Researcher: The target is a Knr4/Smi1-like domain-containing protein from Bacteroidota: MKVNEVIDLIKSTYPDSWFKEVNQEWIKEIESKYSELPKNLKTLYNQLGYGGIGPSHYAIHVLMEPEEIYDPLTAKELAGKLIVGDDFAGCCYAYDTQDNWQFGYIEHTGEFESLEGVYSDFIDFLRALATNEKE

The starting binder is a nanobody: QVQLQESGGGLVQPGGSLRLSCAASGSGFEILGMGWYRQDPGKGRELVALIKNAGKLYYAGSVKGRFTISRDNAKNTVYLEMSSLKPEDTAVYYCNAFLVDDDEEFRYFWGQGTQVTVSS

In silico complex, binder last:
Amino acid sequence: MKVNEVIDLIKSTYPDSWFKEVNQEWIKEIESKYSELPKNLKTLYNQLGYGGIGPSHYAIHVLMEPEEIYDPLTAKELAGKLIVGDDFAGCCYAYDTQDNWQFGYIEHTGEFESLEGVYSDFIDFLRALATNEKE
Amino acid sequence: QVQLQESGGGLVQPGGSLRLSCAASGSGFEILGMGWYRQDPGKGRELVALIKNAGKLYYAGSVKGRFTISRDNAKNTVYLEMSSLKPEDTAVYYCNAFLVDDDEEFRYFWGQGTQVTVSS
């Protein structure tokens, strides 16, 4: 499913959602510090932005660094994992920039777990969220 | 600006009870949820219990049935009622809040921590 089709599905399924434009200077900083974003993720930020789905059902974040969310020790262990989503139930979804931007999530214990073989990327996860097929 | 003020920690014998409180103060935000984490020395913080603005609850498996989280919406205060306490519940307990501010930015805040010691 293409990114624009997932966006349309989110908006039709969760009409109370809100979205705001991504700060492009932040994207440039991330790409300078780490590497170029995955294509689908960049398209998501350009065509949708960040915000609240439903509006407290799920959050789309703009590559937040672990220090913005976690305690110092957990944030150190998560160096290079950039947060793109939050289920508001204690799990964040992230890309591992130091392992080819592998998609995964951060468990309640603060450990990163890969979602390779479950979802191809964050957009595929959002598709599953919008169709009630996630996890 | 948000500030989280915790209270209620202390020393208790196994099987005992404690009540933790955390008050959120400040303006220019909407709190989406509050919760409690706990931390052993040299380890990261782990989630204990969470309450979302809409009243949905989460409990870690190790505390389910023994701990109760509740919220006073009028005061932006969250409580953790801890009963049947065990030595393995000994930790520093941290209040956490996640919120959206008036600029539509997501933010996460931590309290200072309060020590709970369950000593046999």

Where do they meet?

Modeller: Numbering each chain sequentially, the nanobody's CDR3 lies across target strands bearing Trp18, Tyr50, His61 and Asp86. All three CDRs reach the target's loop residue Phe88, while the framework touches target Ile69, Asp71 and His108. These structures and all changes in binding are computed, not measured.

Researcher: What does F106E do in CDR3?

Modeller: The mutant is predicted to bind far worse, with no reliable pose. Phe106 nestles among the target's Trp18, Tyr50, Gly51, Ala59 and His61. Glutamate probably fails to fill that largely nonpolar pocket and puts a charge where water is scarce.

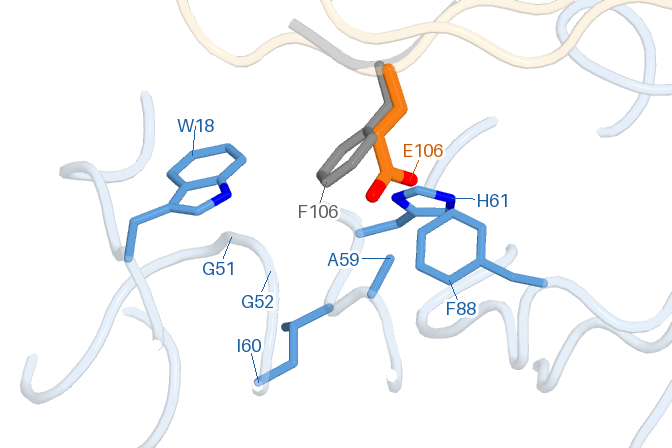
F106E laid onto the earlier pose near target Trp18, Ala59 and His61, with the old side chain gray, the new one orange and target residues blue. These views use one predicted model apiece and draw its polar contacts as dashes; only those that persist from model to model count as bonds in the text.

Researcher: And F98L, also in CDR3?

Modeller: Predicted binding is about the same. Leucine rests against target Phe88 as phenylalanine does, so an aromatic ring seems unnecessary. Binder Glu105 gains a salt bridge to target Lys20, while binder Glu104 loses its backbone hydrogen bond to target Tyr50.

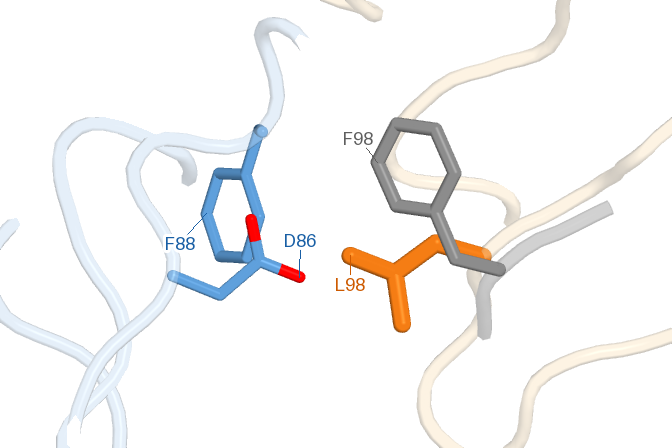
F98L beside target Asp86 and Phe88.

Researcher: What about D103S?

Modeller: The modelled interaction hardly changes. This CDR3 residue hydrogen-bonds to target Lys20 through its backbone, which serine does equally well. The acidic side chain appears dispensable.

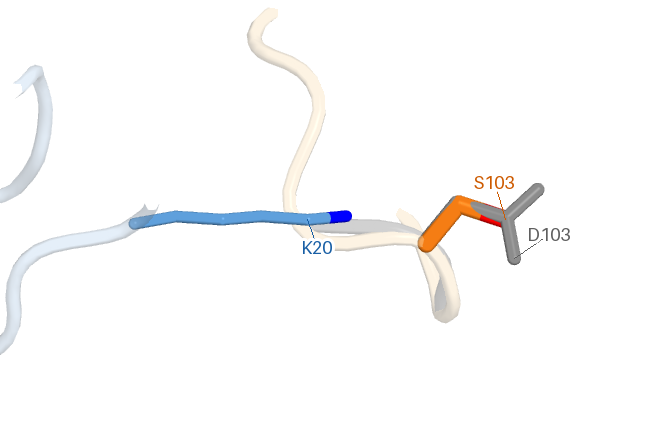
D103S beside target Lys20.

Researcher: How does V100Y fare?

Modeller: It is a much poorer predicted binder. Valine and tyrosine both lean on target Trp18, so the contacts don't explain the loss. A compact, branched side chain may simply fit this part of CDR3 better.

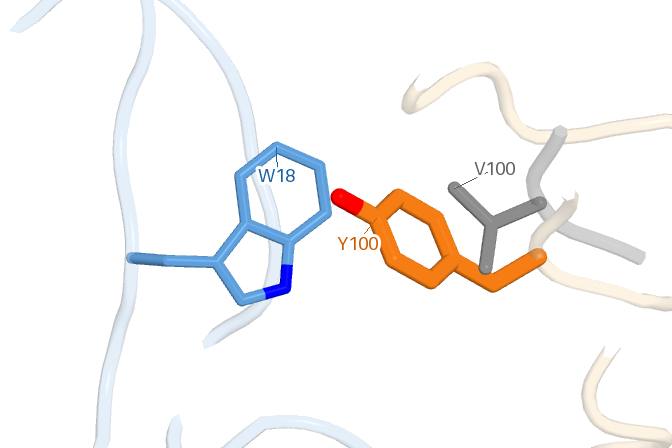
V100Y beside target Trp18.

Researcher: What happens with L50Y/Y108A?

Modeller: The modelled interaction gets much weaker. In CDR3, Tyr108 hydrogen-bonds to target His61 and Asp86 and lies against target Met64 and Ile69; alanine keeps only the Ile69 contact. In CDR2, Leu50 only grazes the target, whereas tyrosine presses against its Phe88 and Ala89, and binder Lys52 loses its bond to the target's Ser56 backbone. Losing Tyr108 is a plausible cause, but either mutation could contribute.

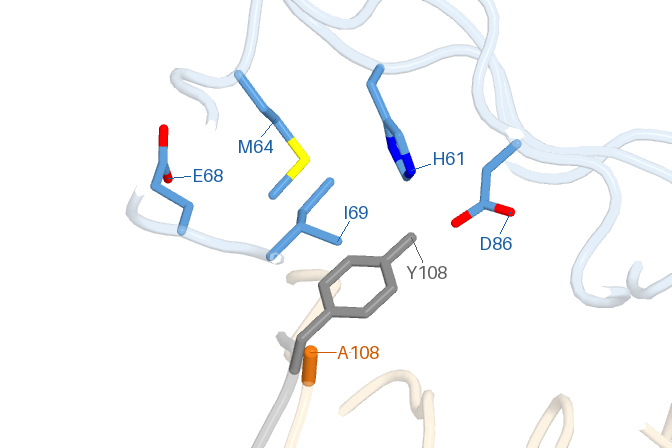
Y108A among target His61, Met64, Ile69 and Asp86.

Researcher: And F98Y?

Modeller: Predicted binding is far worse. The ring still meets target Phe88, and binder Glu104 and Glu105 shift their contacts as in F98L. In addition, framework Trp110 loses its hydrogen bond to the target's Ile69 backbone. The added hydroxyl may be hard to accommodate, nudging the nanobody out of place.

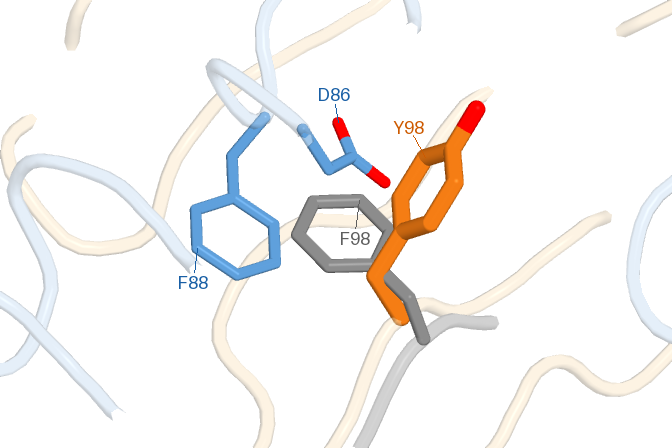
F98Y beside target Asp86 and Phe88.

Researcher: What about F98W/Y108I?

Modeller: This mutant is predicted to bind far worse, and its pose is uncertain. Tryptophan adds bulk where Phe98 meets target Phe88, and isoleucine cannot make Tyr108's hydrogen bonds to target His61 and Asp86. Either could be responsible.

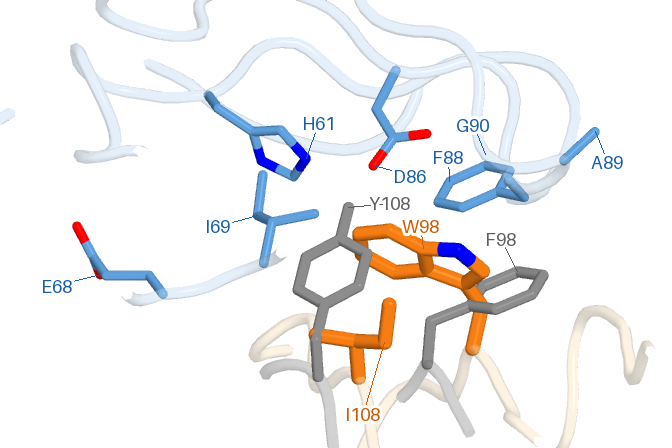
F98W/Y108I near target His61, Ile69, Asp86 and Phe88.

Researcher: What does L57T do in CDR2?

Modeller: The modelled interaction gets stronger, and this becomes the baseline. Neither leucine nor threonine touches the target consistently, but neighbouring Tyr58 gives up its hydrogen bond and packing with target His108 and settles against target Ala89. The effect looks indirect, perhaps because threonine favors an extended backbone.

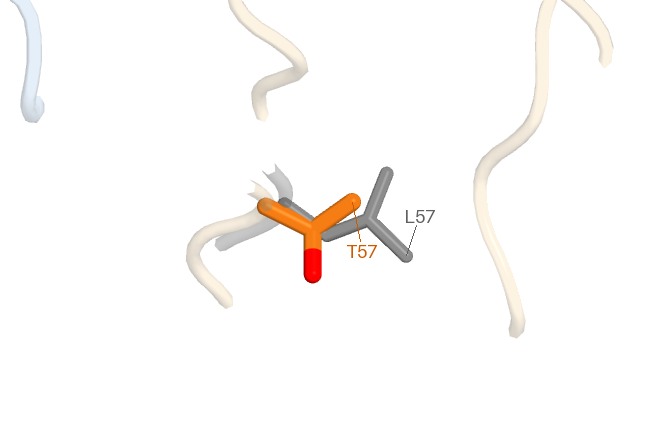
L57T, with no target residue close enough to be drawn.

Researcher: And F106Y on that baseline?

Modeller: It is a far poorer predicted binder. Tyrosine keeps most of the pocket contacts, trades target Tyr50 for Phe88, and hydrogen-bonds to the backbone of target Gly51 and Gly52. Binder Glu104 loses its backbone bond to target Tyr50, while Glu105 gains a salt bridge to target Lys20. As with glutamate, the pocket seems to disfavor a polar group, even one that finds partners.

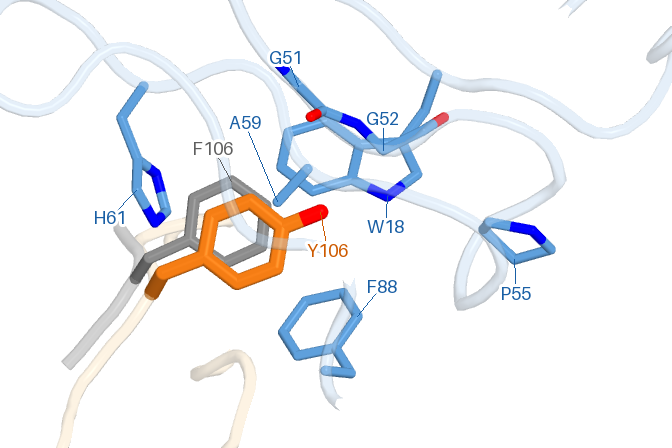
F106Y among target Trp18, Gly51, Gly52, His61 and Phe88.

Researcher: How about A54D/F98L?

Modeller: Predicted binding stays level, so neither mutation is kept. In CDR2, Ala54 has no lasting target contact, and aspartate only brushes target Ser56, probably too peripheral to matter. Leu98 again preserves the contact with target Phe88.

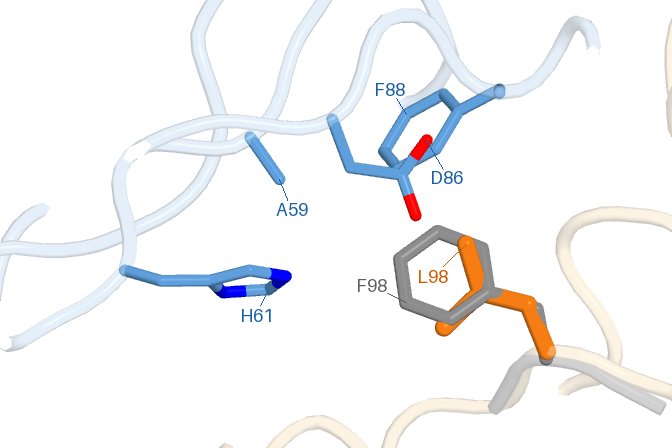
F98L near target Ala59, His61, Asp86 and Phe88.

Researcher: What comes of F98M/E104Y?

Modeller: The mutant is predicted to bind better, and both mutations join the baseline. Flexible, nonpolar Met98 stays against target Phe88. Tyr104 keeps the glutamate's contact with target Trp18 and backbone bond to target Tyr50, and also lies along target Lys20. Binder Tyr108 gains packing with target Asp86, Lys52 switches its bond from target Ser56 to Asp87, and Asp103 loses its bond to target Lys20. Neither mutation can claim the gain alone.

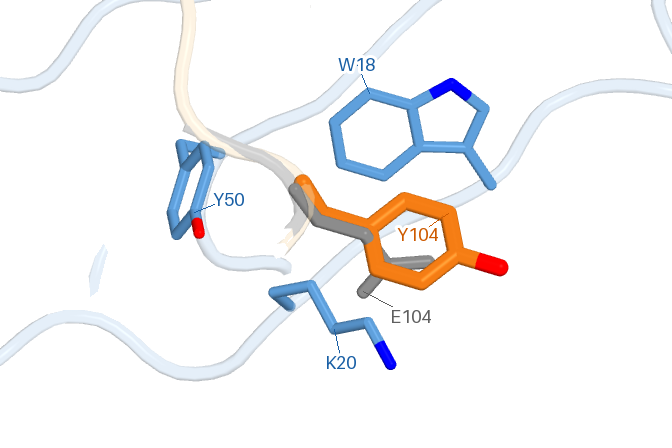
E104Y beside target Trp18, Lys20 and Tyr50.

Researcher: And G33Y in CDR1?

Modeller: The modelled interaction strengthens, making this the baseline. Glycine makes no regular contact, whereas tyrosine lies against target Phe88 and Asp86 and hydrogen-bonds to the latter. It probably fills vacant space, with its ring suiting the aromatic neighbour and its hydroxyl the acid. Binder Met98 replaces Tyr108 in packing against target Asp86, Lys52 returns to target Ser56, and framework Glu46 reaches target Thr109.

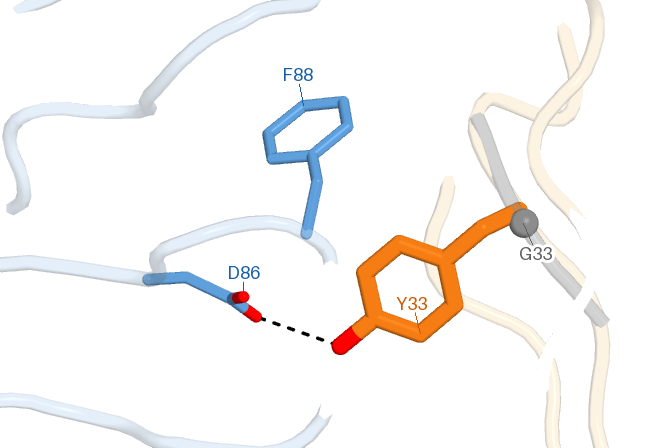
G33Y beside target Asp86 and Phe88.

Researcher: What does the reversion Y104E do?

Modeller: Predicted binding barely moves, and Tyr104 stays. Either residue touches target Trp18 and bonds through its backbone to target Tyr50. That hints that Met98 matters more in F98M/E104Y, although Tyr33 now makes the setting different.

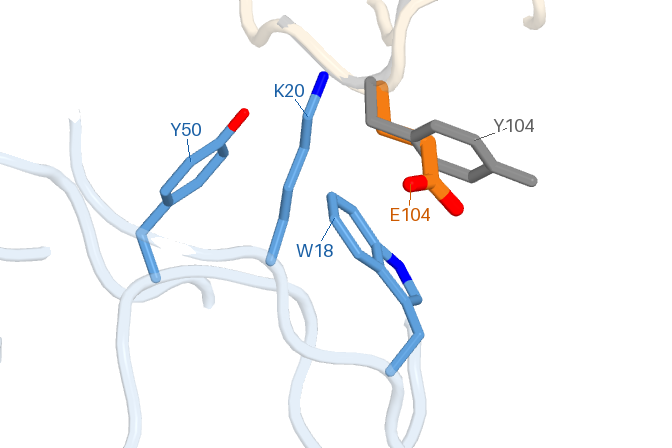
Y104E beside target Trp18, Lys20 and Tyr50.

Researcher: And Y104W?

Modeller: It is about as good a predicted binder as the baseline. Tryptophan keeps the tyrosine's contacts and adds one with target Lys20, while binder Asp103 loses its backbone bond to that lysine. The position seems tolerant, plausibly because its hydrogen bond needs no particular side chain.

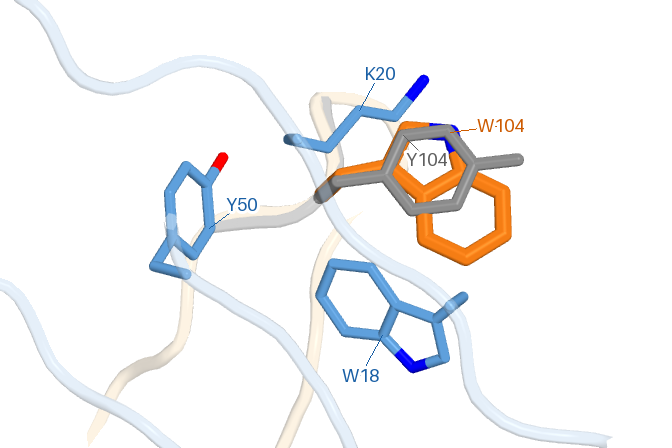
Y104W beside target Trp18, Lys20 and Tyr50.

Researcher: What about L32A/L50F?

Modeller: The modelled interaction becomes much weaker. Ala32 in CDR1 still touches target Phe88, but has less surface to offer than leucine. At binder position 50, leucine touches Phe88, whereas phenylalanine sits against target Ala89 and Gly90. Hydrogen bonds from binder Leu47 to target His108 and from Lys52 to target Ser56 disappear. The enclosure around Phe88 may be loosening, but the mutations' effects cannot be separated.

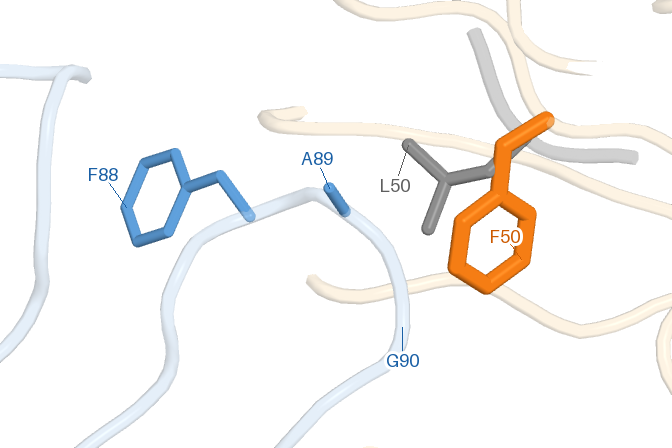
L50F beside target Phe88, Ala89 and Gly90.

Researcher: And K52R/Y104E?

Modeller: Predicted binding is essentially unchanged, so the baseline stands. Arg52 keeps the lysine's contact with target Phe88 and bond to the Ser56 backbone, and adds bonds to the backbone of target Asp87 and Phe88. Glu104 keeps the tyrosine's contacts. Since Y104E alone is neutral, the extra bonds seem to add little, perhaps because they merely replace bonds to water.

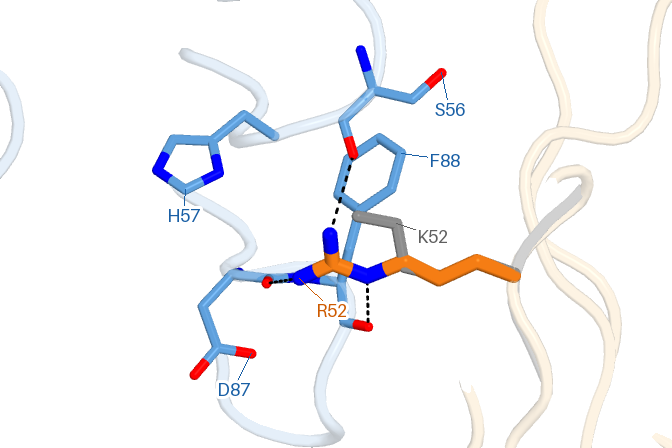
K52R beside target Ser56, Asp87 and Phe88.

Researcher: Which design is best overall?

Modeller: The one carrying G33Y/L57T/F98M/E104Y, which has a confidently modelled interface and is predicted to bind far better than the start: QVQLQESGGGLVQPGGSLRLSCAASGSGFEILYMGWYRQDPGKGRELVALIKNAGKTYYAGSVKGRFTISRDNAKNTVYLEMSSLKPEDTAVYYCNAMLVDDDYEFRYFWGQGTQVTVSS

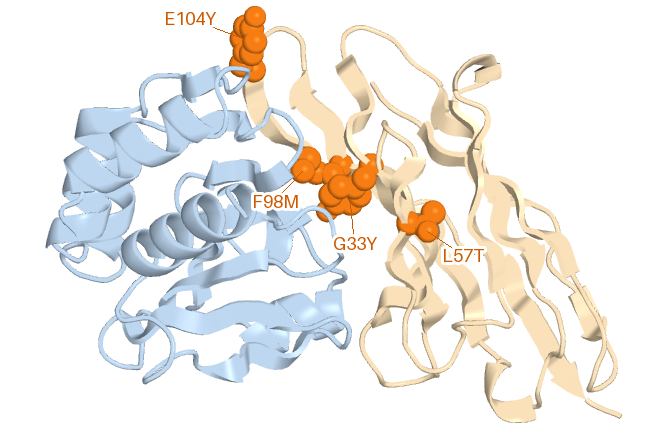
The final complex, with the target pale blue, the binder pale orange and side chains that differ from the start as orange spheres.

Researcher: What does this target want from a binder?

Modeller: The predictions favor phenylalanine at binder position 106, filling the pocket by target Trp18 and His61, and compact valine at 100. They favor tyrosine at 33 to engage target Asp86 and Phe88, and probably at 108 to bond with target His61 and Asp86. Around target Phe88, they support a moderately sized nonpolar residue at 98, such as methionine, and a long basic one at 52. Threonine at 57 seems to help indirectly, while 103 and 104 hydrogen-bond through the backbone and tolerate change.

They disfavor polar groups at 106 and tyrosine at 98 or 100. Replacing Tyr108, shrinking Leu32, and putting an aromatic at 50 or tryptophan at 98 also look risky, though that evidence comes only from paired mutations.